Client: Which surface of the target, a Rieske (2Fe-2S) protein from Pseudonocardiaceae, does this minibinder cover?

Target: MVLVPLGDGAGASAWVVTAPDGRDVAVFRLDDGSLRAVQAACPHRAGPLAEGRLLQAGDGAADATIMCPSHWYRFSLETGRNMTMPGDGLACYPVVDHDGVPHAELPPPPVPSSWSERLRAHARGDV

Starting binder: GASKEQAINLLKIHKEMFEALLKDIDNGMNDAPPDNIPLLYLVRVLSEVNPDAGEEVLEVYIEMSKVKKLSEEQLKRFIKIFDRLIKELEAQ

Consultant: It covers strands bearing the target's Arg53, Leu55, Met67, Trp72, Tyr73 and Arg74, plus loops carrying His71 and Met83 to Pro86. Every structure and every gain or loss here is computed, not measured.

Client: All replacements are in the binder. Good or bad for predicted binding: p.Pro38Ile?

Consultant: Very bad. Pro38, in helix 2, rests against the target's His71, Tyr73 and Thr84. With isoleucine, no reliable complex emerges, suggesting the compact ring fits better than a branched chain.

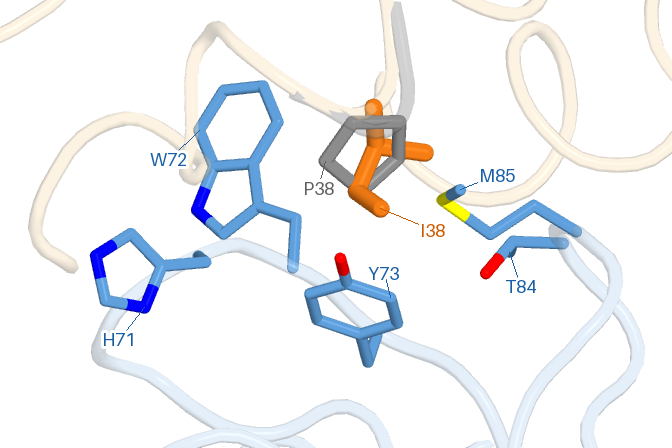
p.Pro38Ile overlaid on the earlier pose, with the old side chain gray, the new one orange, and target residues including His71, Tyr73 and Thr84 blue. In every panel, a dashed line is a polar contact in that particular model; a bond that most other predictions lack is treated as absent in the text.

Client: Is the interaction likely to be reinforced by p.Phe18Glu?

Consultant: No, likely badly undermined, with no dependable pose. Phe18 in helix 1 only grazes the target's Trp72, so contacts explain little; a charge might disturb the binder's own core.

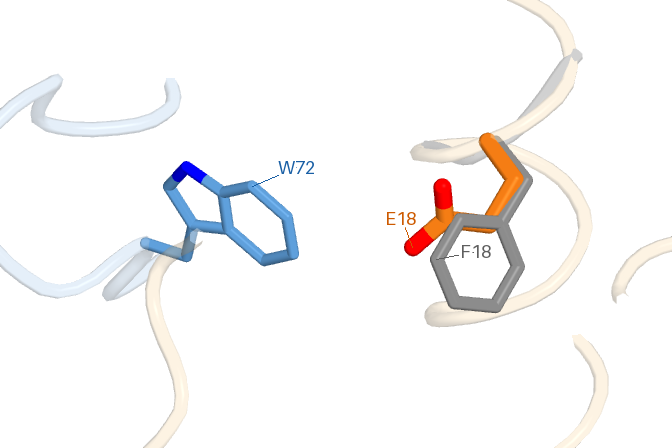
p.Phe18Glu overlaid on the earlier pose, near target Trp72.

Client: Is p.Ile37Pro a predicted upgrade or downgrade?

Consultant: A large upgrade, making it the current lead. Ile37 touches the target's Met85, whereas proline meets His71 and Tyr73. Proline suits the start of a helix, here helix 2, and may nestle well against those aromatic rings.

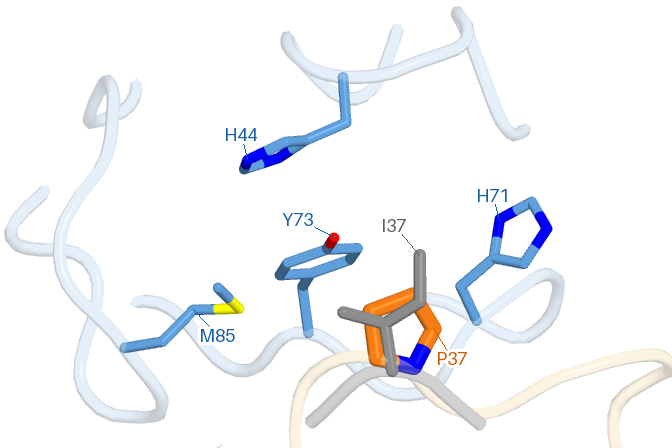
p.Ile37Pro with target His71, Tyr73 and Met85.

Client: Quick sanity check on p.Ile13Val/p.His14Trp/p.Asp35Tyr: gain, loss, or wash?

Consultant: A predicted gain, and all three carry forward. In helix 1, Val13 keeps the backbone hydrogen bond to the target's Arg74 but drops Met83. His14 skims Thr84, while the broader Trp14 lies against Trp72. Loop position 35 remains peripheral. The binder's Pro33 gains contact with His71, and its Phe18 loses contact with Trp72. No single replacement can take the credit.

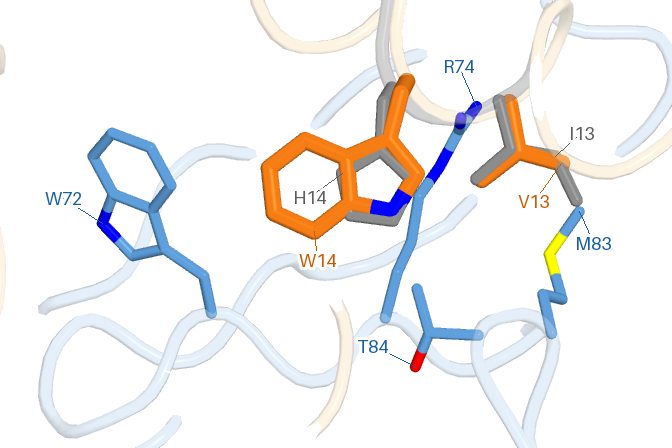
p.Ile13Val/p.His14Trp with target Trp72, Arg74, Met83 and Thr84.

Client: Good or bad in the model: p.Glu16Ile/p.Pro38Ala/p.Met64Trp?

Consultant: Very bad, leaving the binder's placement uncertain. In the current lead, Glu16 forms a salt bridge with the target's Arg74, Pro38 meets Tyr73 and Thr84, and Met64 in helix 3 touches Trp72. Lost charge, lost packing or added bulk could each contribute.

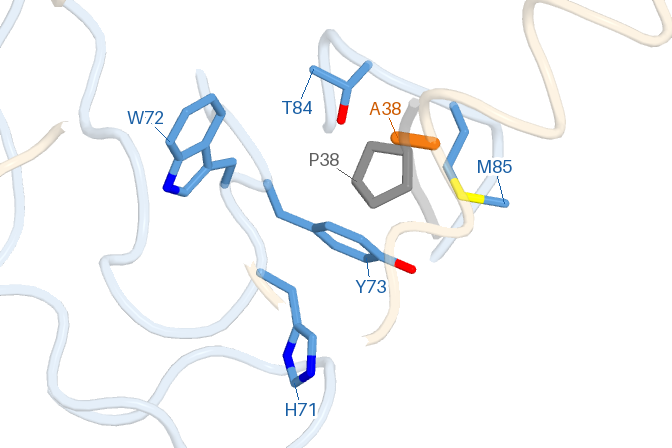
p.Pro38Ala with target His71, Tyr73 and Thr84.

Client: Is p.Met17Tyr likely to reinforce the interaction?

Consultant: No, it likely undermines it severely. Met17 in helix 1 fits among the target's Met67, Trp72 and Arg74. Tyrosine yields no trustworthy pose, perhaps because a rigid ring cannot bend into that space.

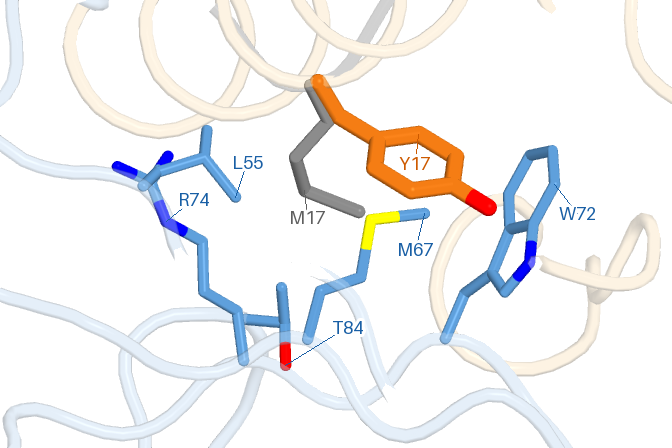
p.Met17Tyr overlaid on the earlier pose, with target Met67, Trp72 and Arg74.

Client: For modelled binding, is p.Pro33His an upgrade or a downgrade?

Consultant: A steep downgrade. This loop proline lies against the target's His71 and Trp72. Histidine instead contacts Ser70 and hydrogen-bonds to its backbone, while the binder's Ala20 loses its backbone bond to Arg53. The new polar contact apparently cannot compensate.

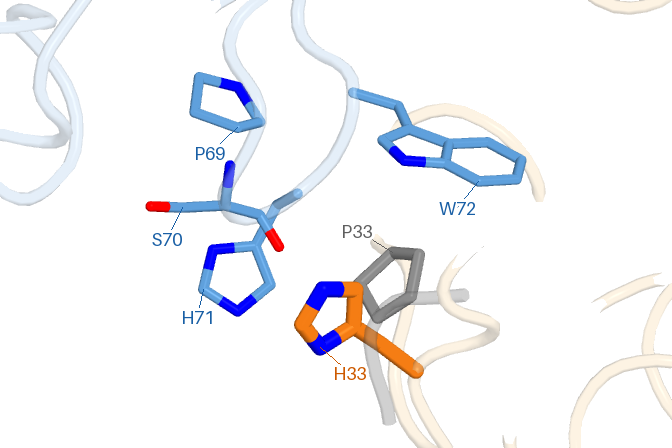
p.Pro33His with target Ser70, His71 and Trp72.

Client: Gain, loss, or wash for p.Glu16Asp/p.Asn36Asp/p.Pro38Glu?

Consultant: A heavy predicted loss, without a credible complex. The design shortens the partner of the target's Arg74, adds charge to a loop residue brushing His71 and Trp72, and puts another where proline meets Tyr73 and Thr84. Burying those charges could be costly.

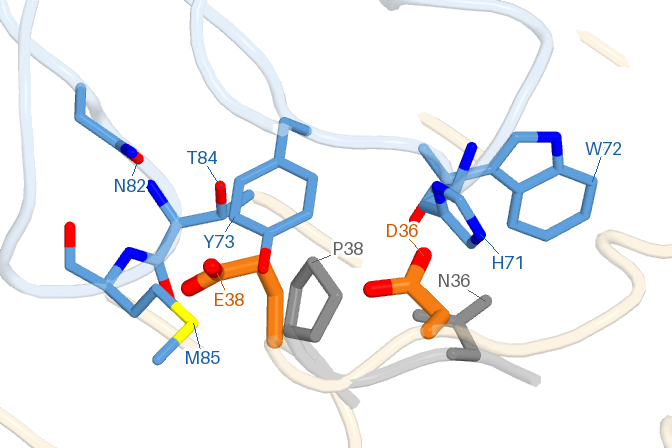
p.Asn36Asp/p.Pro38Glu overlaid on the earlier pose, with target His71, Trp72, Tyr73 and Thr84.

Client: Is p.Val13Ala/p.Phe18Tyr/p.Pro37Ile good or bad for expected binding?

Consultant: Very bad, and the pose is unreliable. It trims the residue bonded to the target's Arg74, adds a hydroxyl near Trp72 and removes the proline against His71. That last change reverses an earlier gain, though it isn't isolated here.

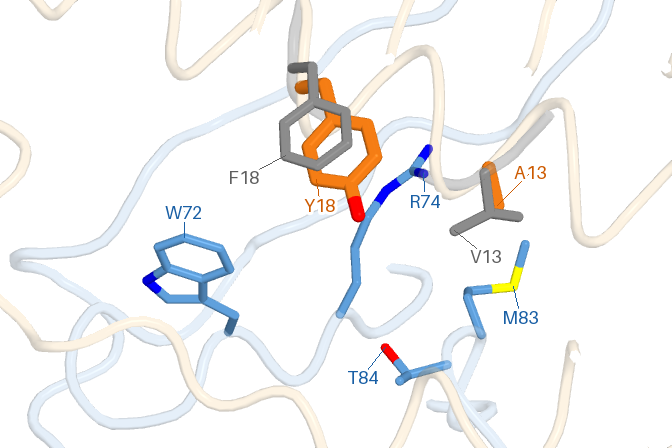
p.Val13Ala/p.Phe18Tyr with target Trp72, Arg74, Met83 and Thr84.

Client: Is the interaction likely to be reinforced by p.Leu21Trp?

Consultant: No, likely greatly weakened. Leu21 in helix 1 sits against the target's Met67 and Trp72. Tryptophan gives no convincing arrangement, probably because it overfills the space.

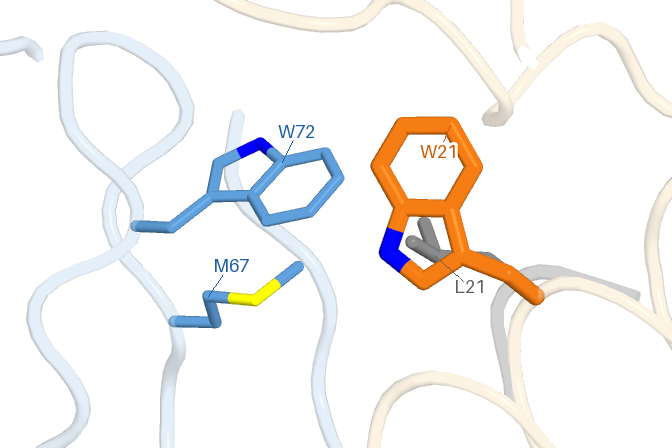
p.Leu21Trp with target Met67 and Trp72.

Client: And p.Glu16Asp alone: upgrade or downgrade?

Consultant: A large predicted downgrade. The salt bridge to the target's Arg74 disappears, leaving only glancing contact with it, Leu55, Asp59 and Gly60. Aspartate keeps the charge but seems too short.

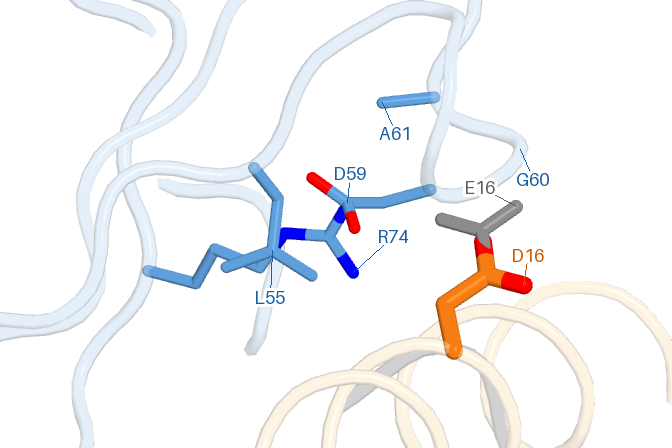
p.Glu16Asp with target Leu55, Asp59, Gly60 and Arg74.

Client: Quick check on p.Val13Ala alone: gain, loss, or wash?

Consultant: A big computed loss. The backbone bond to the target's Arg74 survives, but the binder's Lys23 loses its hydrogen bond to the Gly58 backbone, and its Met29 leaves Gly52. The smaller side chain may let helix 1 shift; local contacts don't explain it.

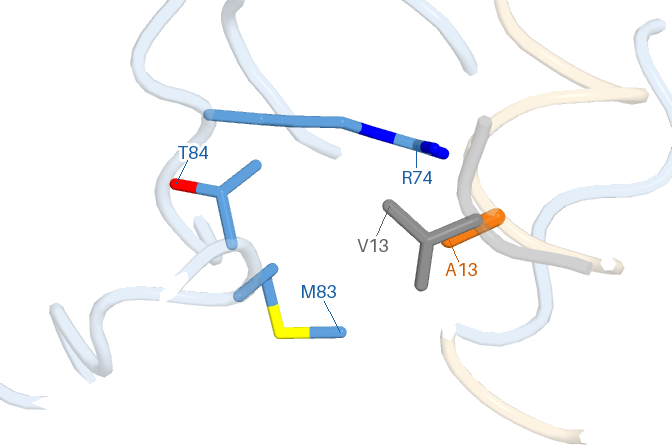
p.Val13Ala with target Arg74, Met83 and Thr84.

Client: Good or bad for predicted binding: p.Met17Gln/p.Pro33Tyr/p.Pro38Leu?

Consultant: Very bad, with no placement to trust. Glutamine brings polarity beside the target's Met67 and Trp72, while larger residues displace the prolines facing His71, Trp72, Tyr73 and Thr84. Their individual effects can't be separated.

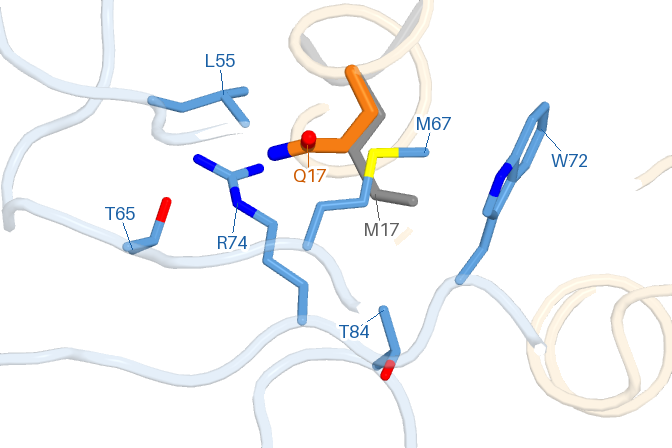
p.Met17Gln overlaid on the earlier pose, with target Met67, Trp72 and Arg74.

Client: Is p.Leu10Glu likely to strengthen the interaction?

Consultant: No, it likely weakens it sharply, and the pose becomes doubtful. Leu10 in helix 1 leans on the target's Thr84, where a carboxylate would presumably shed water without finding a good partner.

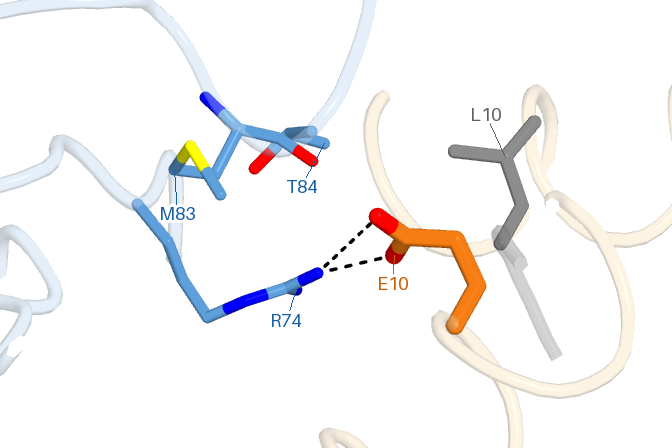
p.Leu10Glu with target Arg74, Met83 and Thr84.

Client: Is p.Glu16Ile by itself an upgrade or a downgrade?

Consultant: A major downgrade in the model. Isoleucine touches the target's Gly60 but cannot form the Arg74 salt bridge. Taken with the aspartate result, this suggests position 16 needs both charge and reach.

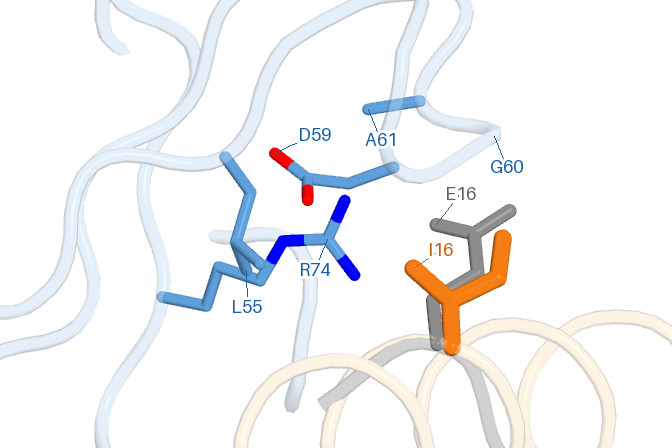
p.Glu16Ile with target Gly60 and Arg74.

Client: Sanity check on p.Asp31Ile: gain, loss, or wash?

Consultant: A predicted gain, so this becomes the current lead. Loop residue Asp31 hardly reaches the target's Trp72; isoleucine settles against it, and the binder's Pro34 gains Ser70, His71 and Trp72. Nonpolar cover for that ring seems to outweigh the packing that the binder's Ala20 and Met29 lose around Arg53.

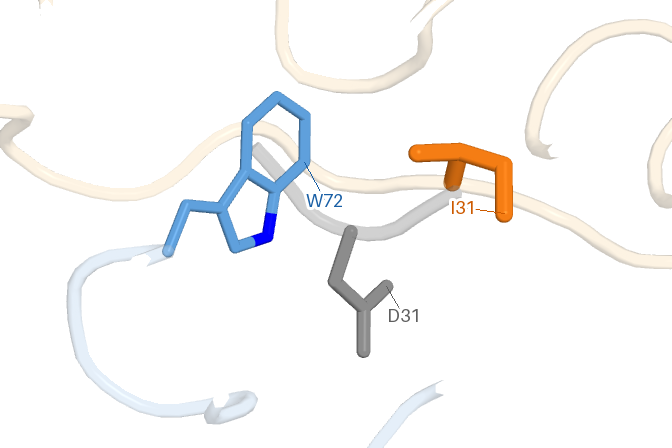
p.Asp31Ile with target Trp72.

Client: Good or bad for modelled binding: p.Leu10Phe/p.Val13Thr/p.Asp24Ser?

Consultant: Very bad. Phe10 extends from the target's Thr84 to Met83 and Met85, and Thr13 keeps the Arg74 backbone bond while adding Met83. However, Ser24 in helix 1 trades the Arg53 salt bridge for a hydrogen bond. The binder's Ile31 also leaves Trp72, and its Pro34 leaves Ser70 and His71. Those losses may outweigh the new packing, but no one replacement can be blamed.

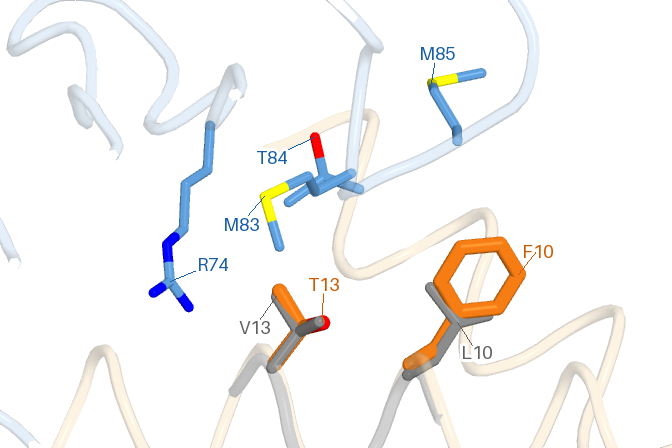
p.Leu10Phe/p.Val13Thr with target Arg74, Met83, Thr84 and Met85.

Client: Which design comes out best overall?

Consultant: The one carrying p.Ile13Val/p.His14Trp/p.Asp31Ile/p.Asp35Tyr/p.Ile37Pro. It is predicted to bind far better than the start, with a confidently modelled interface.

Final binder: GASKEQAINLLKVWKEMFEALLKDIDNGMNIAPPYNPPLLYLVRVLSEVNPDAGEEVLEVYIEMSKVKKLSEEQLKRFIKIFDRLIKELEAQ

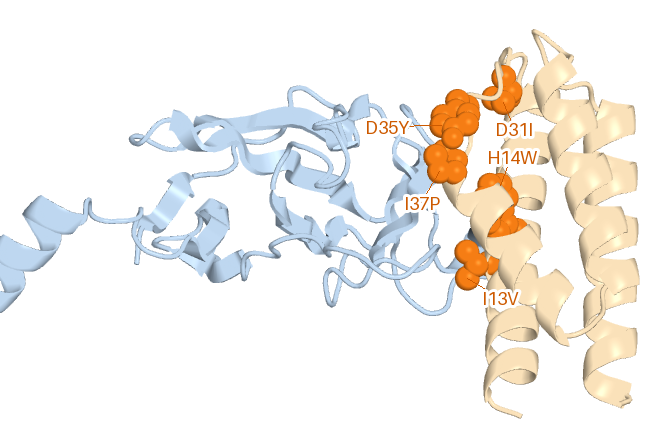
The final complex, with the target pale blue, the binder pale orange and side chains differing from the start as orange spheres.

Client: So what does this target want from a binder?

Consultant: The predictions favor nonpolar cover around the target's Trp72 and Met67, supplied by the binder's Trp14, Met17, Leu21, Ile31 and Met64. They favor compact prolines at 33, 34, 37 and 38 along the target's Ser70 to Tyr73, with Leu10 against Thr84 and Tyr41 against Met85 and Pro86.

Around that patch, they favor a glutamate at 16 reaching the target's Arg74. The best design also pairs its Asp24 with Arg53 and its Lys23 with Asp59, though neither is tested alone. Avoid large aromatics at binder positions 17 and 21, negative charge at 10 and 18, shrinking 13 to alanine, shortening or neutralizing Glu16, and replacing the prolines at 33, 37 and 38.